Interviewer: Which surface does this minibinder cover on its target, an MPT63-like domain-containing protein from Mycobacteriaceae?

The target is: MDLRKAAVSAAESLATTVAGVFTPAPASAYPTMSTFGSEQPLCSADGTVGTEWSVSDPQPSDDAMPFPVTGWLWKVVATVTAVHGVTTPIVSDFSARAADGQNYPALDKAPSPPALNPSPLRQGGSATGAVYFDVVGPPPTSVVYNNGVQDLLIWS

The starting binder is: SIIREEAERQREELRRLAREDGYSEEEFEEALEEVVREMEALAESPDFEDEVLDFLGYMAARARGKRDRVLARFAQELFNRWLESQ

Folding the sequences together gives this model.
């Protein structure tokens, strides 16, 4: 199903065009791809929220967890900036992905610090922290941000 | 209210996502209504900005499955629409 059609069937949502970074993209434009360390912009469908995300190369981690890990603990360091509006980082939107397509969802109970703090960011605010994965299969080669509906951002 | 209007516009997509996460119809309706009522009440508060921010943080921190992640994002977008209308 084309998510743009679903959003348009709400009948009142036209993409707001703003010169530059914060124009909502149609569903068919996602996911956007970049290299680890690069910032990727994300804009809400109604144009009221704009963020920039970056994530580091995923690496094995020896950070202590207050819960057992089934496979191997891996992490990225993620940075999010609230460029327009207020945003609350949703850590569980991240997954690490192996070359064979296997997905490792972010661990959402990791202590903060050093984990990314989910507290709200006002416009101009920024947060940096770790996002952790329990890698039970091949090592990840990409990190994916998925909003619960579709993949939006991929770093590799 | 603007909140209820937006909830109605997104209801069917939110319902679909909740079903995929294994929530019953009743559980979905109760959760959506709770979010709508909370946001409406916070909009009336003289401290609404701080209280809504705390609520958004609460939702983001507990969002795990697709439904809760989408509801957290719904609340965030709705709050930002209010900010722009002020």
């Amino acid at each position: 199903m084309d998510l743009r059609k679903a959003a348009v069937s709400a009948a009142e949502s036209l993409a707001t065009t703003v010169a530059g970074v914060f124009t909502p993209a149609p569903a068919s434009a996602y996911p956007t791809m970049s290299t680890f360390g690069s910032e990727q912009p994300l804009c809400s469908a109604d144009g009221t929220v704009g963020t920039e995300w970056s994530v580091s190369d995923p690496q094995p981690s020896d950070d202590a967890m207050p819960f057992p890990v089934t496979g191997w603990l891996w992490k990225v360091v993620a940075t999010v900036t609230a460029v327009h509006g207020v945003t609350t980082p949703i850590v569980s939107d991240f997954s690490a992905r192996a070359a064979d397509g296997q997905n490792y969802p972010a661990l959402d109970k990791a202590p903060s610090p050093p984990a990314l703090n989910p507290s709200p960011l006002r416009q101009g605010g920024s947060a940096t922290g770790a996002v952790y994965f329990d890698v039970v299969g091949p090592p990840p080669t990409s990190v994916v941000y998925n909003n619960g509906v579709q993949d939006l951002l991929i770093w590799s | 209210s603007i909140i209820r209007e937006e909830a109605e516009r997104q209801r069917e997509e939110l319902r679909r996502l909740a079903r995929e996460d294994g929530y019953s119809e009743e559980e979905f309706e109760e959760a959506l209504e709770e979010v709508v009522r909370e946001m409406e009440a916070l909009a009336e508060s003289p401290d609404f900005e701080d209280e809504v921010l705390d609520f958004l943080g609460y939702m983001a921190a507990r969002a795990r499955g697709k439904r809760d992640r989408v509801l957290a994002r719904f609340a965030q977008e709705l709050f930002n629409r209010w900010l722009e209308s002020q």

Designer: Mostly loops. The binder's third and fourth helices lie across target residues V86 to I90, ringed by the charged D46, D93, D108 and R122. Every structure and binding effect here is predicted by a model, not measured.

Interviewer: Each candidate is compared with the template, the best design so far. Take E to L at position 13, which grazes target V149, and Q to E at 76, which touches target V49 and hydrogen-bonds to T87 and T88. Is binding worse?

Designer: No, it is predicted to be better, and this becomes the template. The binder shifts, its L13 meeting target V18 and F22 while its E76 hydrogen-bonds to T88. Hydrophobic burial may help, but neither swap is isolated.

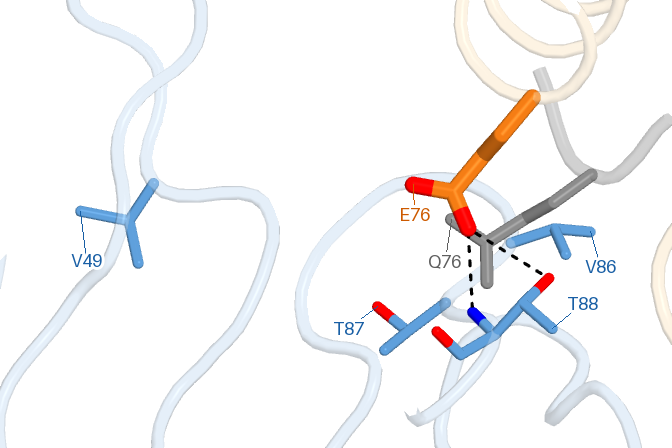
Q to E at position 76, old side chain gray and new orange, with target V49 and V86 to T88 in blue. Each close-up shows one of several predicted models, with close polar atoms joined by dashes; only those that persist from model to model count as bonds in the text.

Interviewer: How is recognition affected by E to R at position 30, F to L at 48 and L to Y at 78, none steadily touching the target?

Designer: Predicted recognition improves, and all three carry forward. They still make no lasting contact, but the binder resettles, bringing its A60 against target I90. The effect may be indirect.

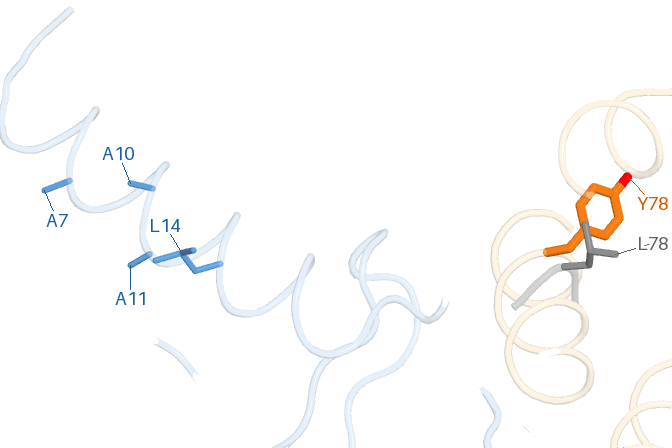
L to Y at position 78, with target A7, A10, A11 and L14.

Interviewer: Binder K66 touches target G148, R69 salt-bridges to target D93, and E84 hydrogen-bonds to target H84. Tighter or looser after K to L at position 66, R to H at 69 and E to F at 84?

Designer: Far looser, the model predicts, with no reliable placement. Lost polar pairings are a plausible cause.

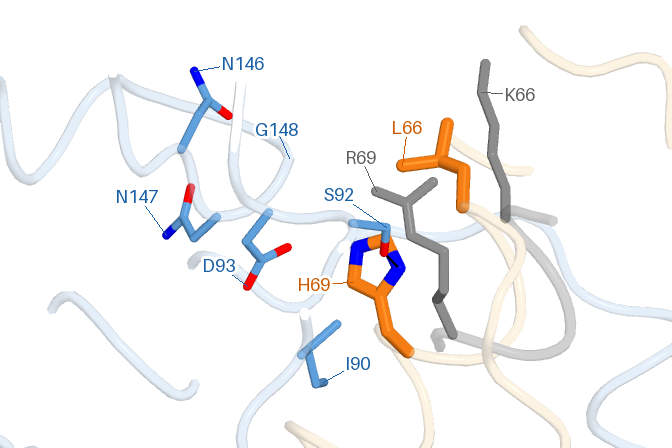
R to H at position 69 and K to L at 66, with target S92, D93, N146 and G148.

Interviewer: Is binding worse with V to A at position 70, which touches target V21, and R to I at 81, which salt-bridges to target D46?

Designer: Yes, it is predicted to be worse. The alanine loses contact and the isoleucine only brushes target D46 and T48. Either lost packing or lost charge pairing could explain it.

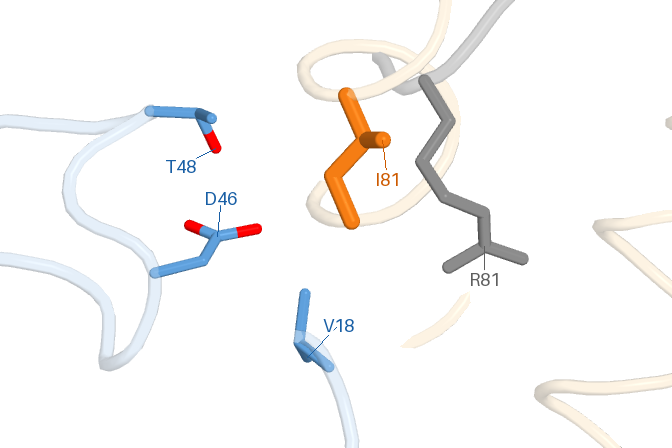
R to I at position 81, with target V18, D46 and T48.

Interviewer: Binder E76 hydrogen-bonds to target T87 and the T88 backbone. What does E to F at position 76 do to recognition?

Designer: Modelled recognition suffers badly, leaving no convincing fit. A bulky ring unable to make those bonds probably suits this polar spot poorly.

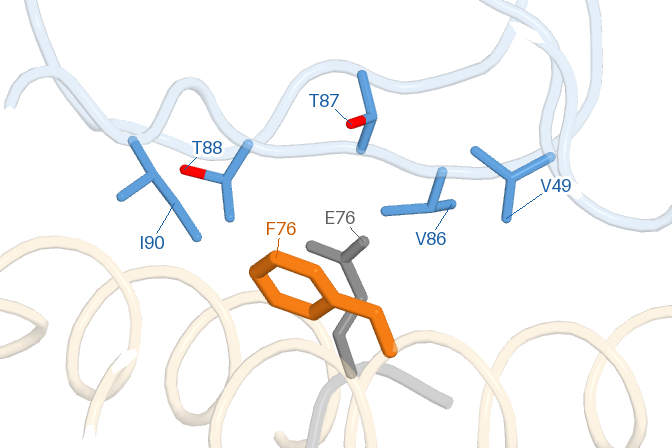
E to F at position 76, with target V49, T87 and T88.

Interviewer: Tighter or looser after A to K at position 61, currently without steady contact, and K to R at 66, beside target G148?

Designer: Much looser in the prediction. The binder shifts, the lysine reaching target P118 and the arginine staying on G148. Those contacts don't explain the loss.

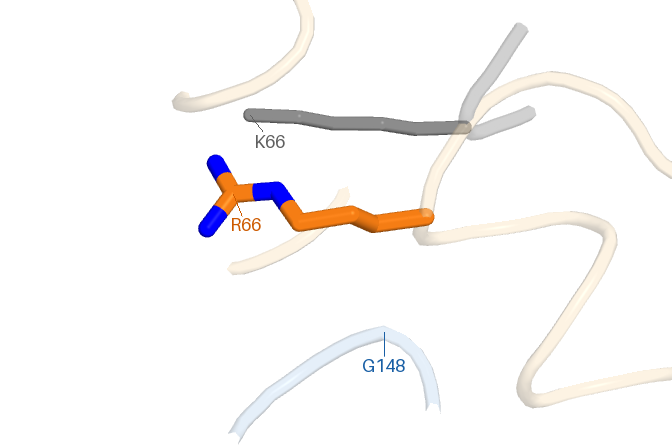
K to R at position 66, with target G148.

Interviewer: Binder R69 touches target S92, salt-bridges to D93 and hydrogen-bonds to N146. Is R to Q at position 69 worse?

Designer: Yes, predicted binding is far worse. Glutamine hydrogen-bonds to target D93 and touches G148, but loses the salt bridge and N146 bonds. Arginine's charge and reach both seem important.

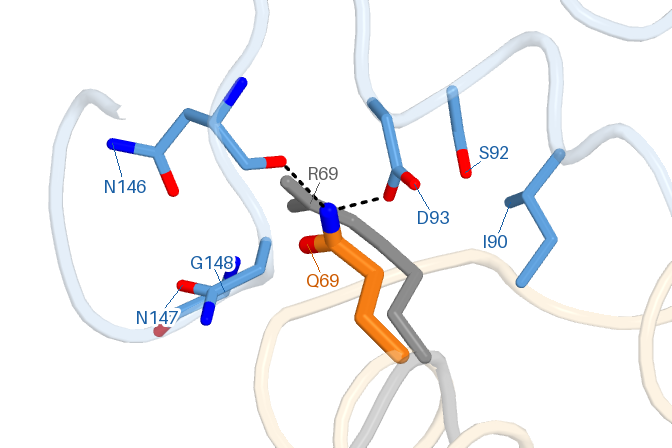
R to Q at position 69, with target D93, N146 and G148.

Interviewer: I wonder about recognition after L to F at position 56, R to T at 69 and E to R at 76. The leucine skims target V86 and T88, and the others hold D93 and T87.

Designer: Predicted recognition suffers greatly, and the binder's placement is uncertain. Shortening one polar anchor and reversing another's charge could each contribute.

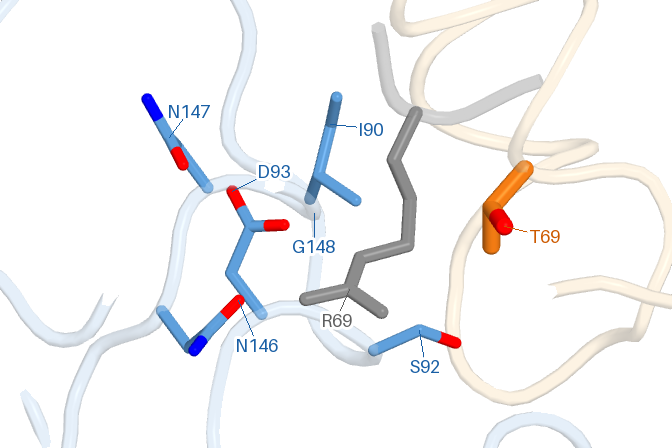
R to T at position 69, overlaid on the template's pose, with target S92, D93 and N146.

Interviewer: Binder L13 rests on target F22. Tighter or looser after L to A at position 13?

Designer: Far looser, as modelled. Alanine loses that contact, and the binder moves, its D54 and F55 meeting target R4, V8 and A11. Leucine's hydrophobic bulk probably steadies the template's arrangement.

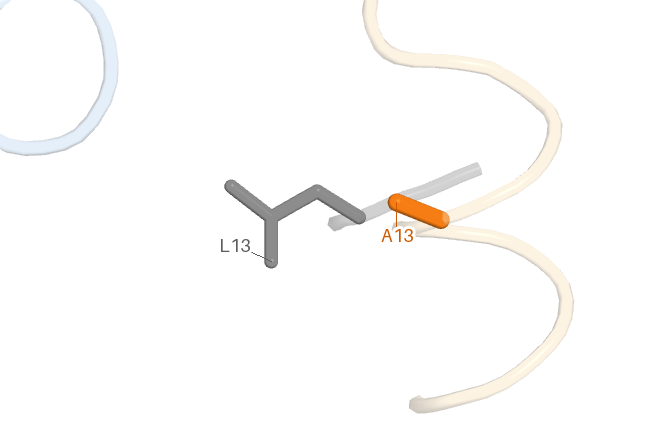
L to A at position 13, with the old binder overlaid on the new pose.

Interviewer: Binder E49 pairs with target R122, A60 sits against target T88 and I90, and R73 bonds to target T88, D93 and Y145. Is binding worse with E to W at position 49, A to H at 60 and R to H at 73?

Designer: Yes, far worse by prediction, with no dependable complex. Lost salt bridges or crowding at position 60 may be responsible.

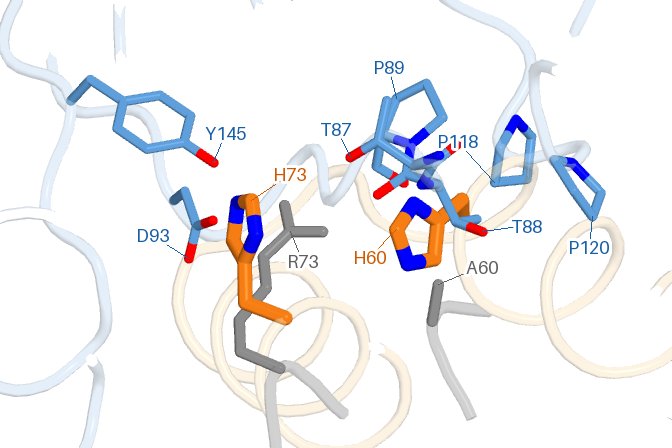
R to H at position 73 and A to H at 60, overlaid on the template's pose, with target T88, D93 and Y145.

Interviewer: How does recognition respond to L to M at position 13, on target F22, and E to Q at 76, bonded to target T87 and T88?

Designer: It suffers sharply in the model. Methionine still touches target F22, while glutamine bonds to T88 but not T87, and packing on target I90 thins. These modest changes don't reveal which swap matters.

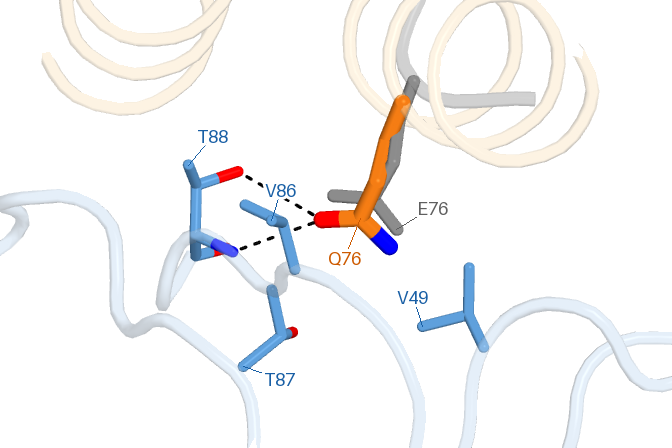
E to Q at position 76, the old binder overlaid on the new pose, with target V49, T87 and T88.

Interviewer: Tighter or looser after R to K at position 67, which has no stable target contact?

Designer: Tighter, the model predicts, so it joins the template. Lysine has no stable contact either. Binder R81 gains packing against target T48, but the cause remains unclear.

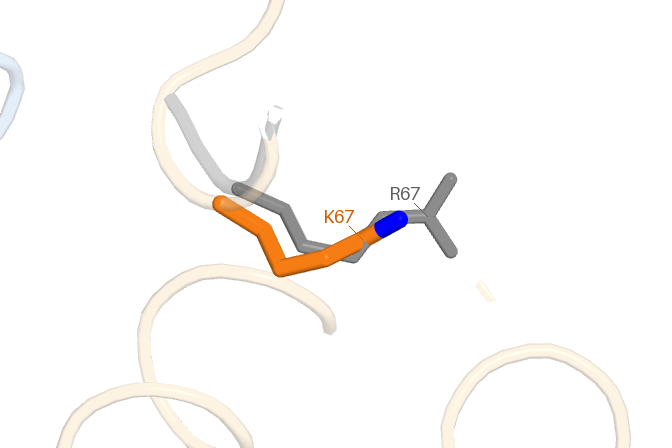
R to K at position 67, with no target residue near enough to draw.

Interviewer: Binder E49 and R64 salt-bridge to target R122 and D108, while E77 hydrogen-bonds to the target's A45 backbone near D46. Is binding worse with E to Y at position 49, R to H at 64 and E to K at 77?

Designer: Yes, it is expected to be far worse. Tyrosine and histidine keep their partners without the salt bridges, and lysine only grazes target D46 and T48. Those losses probably outweigh any relief of repulsion.

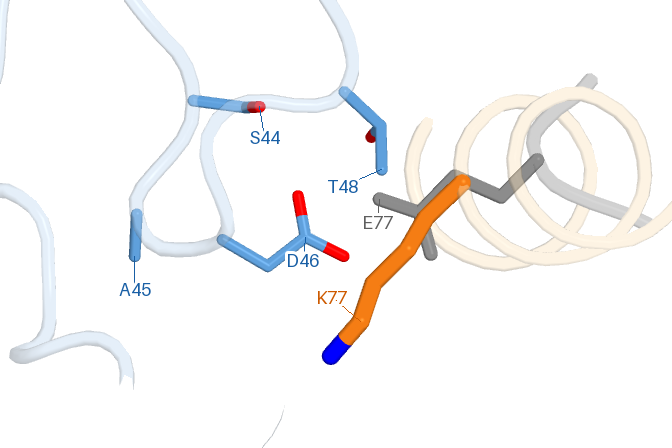
E to K at position 77, with target S44, A45, D46 and T48.

Interviewer: What happens to recognition with S to A at position 85, which lacks a steady target partner?

Designer: Predicted recognition looks essentially the same, so the template stays. Alanine scarcely reaches target K5, suggesting a peripheral position.

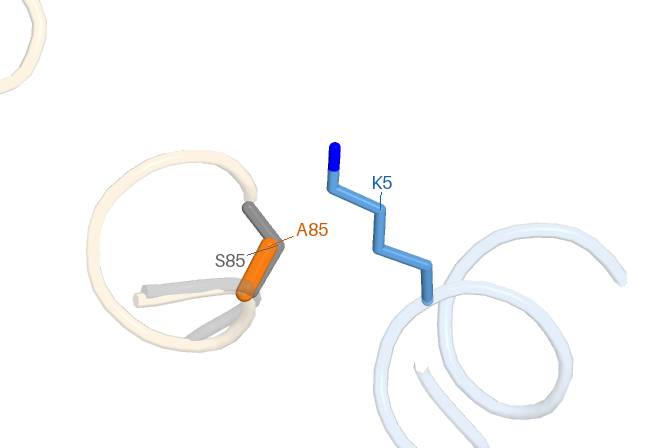
S to A at position 85, the old binder overlaid on the new pose, with target K5.

Interviewer: Tighter or looser after R to T at position 69, which holds target D93 and N146, and L to V at 83, which brushes target V86?

Designer: Far looser in the model, with no trustworthy placement. Losing arginine is the likelier cause, given the glutamine candidate at 69, though valine may contribute.

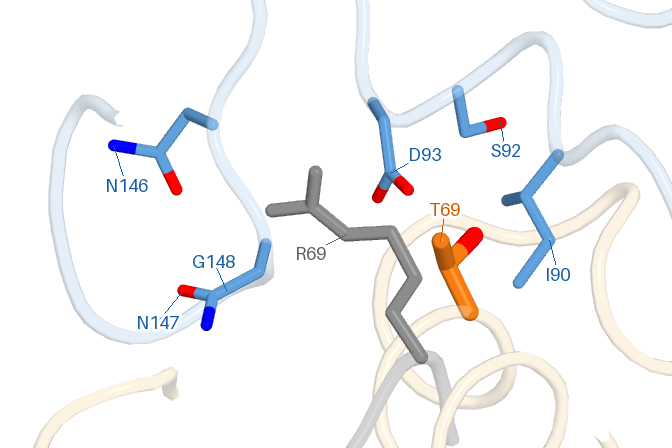
R to T at position 69, overlaid on the template's pose, with target S92, D93 and N146.

Interviewer: Binder E77 touches target S44 and D46 and bonds to the A45 backbone. Is E to D at position 77 worse?

Designer: No, predicted binding is about equivalent, and the template stands. The shorter aspartate only skims that loop, so the backbone bond seems dispensable.

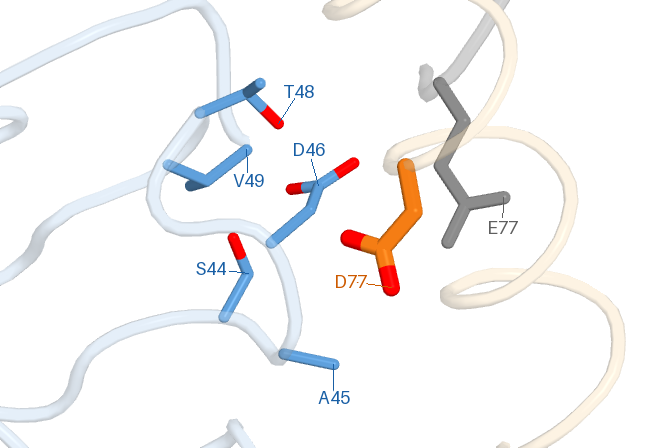
E to D at position 77, with target S44, A45, D46, T48 and V49.

Interviewer: Which design comes out best?

Designer: The candidate carrying L13, R30, L48, K67, E76 and Y78, predicted to bind far better than the start, with a confidently modelled interface.

Its sequence is: SIIREEAERQRELLRRLAREDGYSEEEFERALEEVVREMEALAESPDLEDEVLDFLGYMAARARGKKDRVLARFAEEYFNRWLESQ

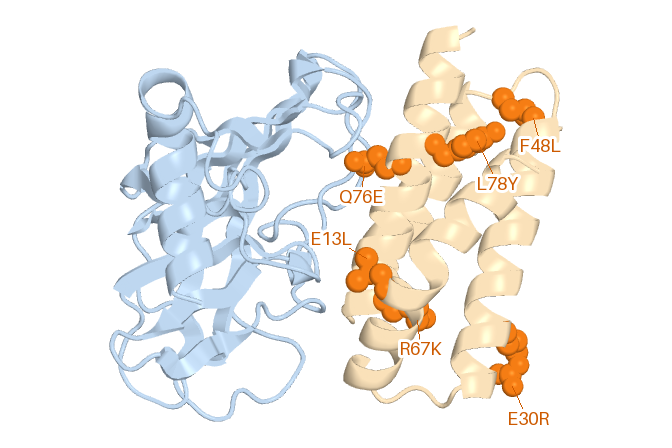
The final complex, target pale blue and binder pale orange, with side chains that differ from the start as orange spheres.

Interviewer: So what does this target want from a binder?

Designer: The predictions most clearly favor a long, positive arginine at position 69 for target D93 and N146, a hydrogen-bonding glutamate at 76 for target T87 and T88, and a hydrophobic leucine at 13, which finishes against target V149.

With less certainty, since these swaps come in groups, they favor a small residue at 60 and complementary charges: binder E49, R64, R73 and R81 facing target R122, D108, D93 and D46, respectively. Positions 77 and 85 tolerate conservative swaps. The changes to avoid are shortening 69, shrinking 13, putting an aromatic ring at 76 and stripping away the surrounding salt bridges.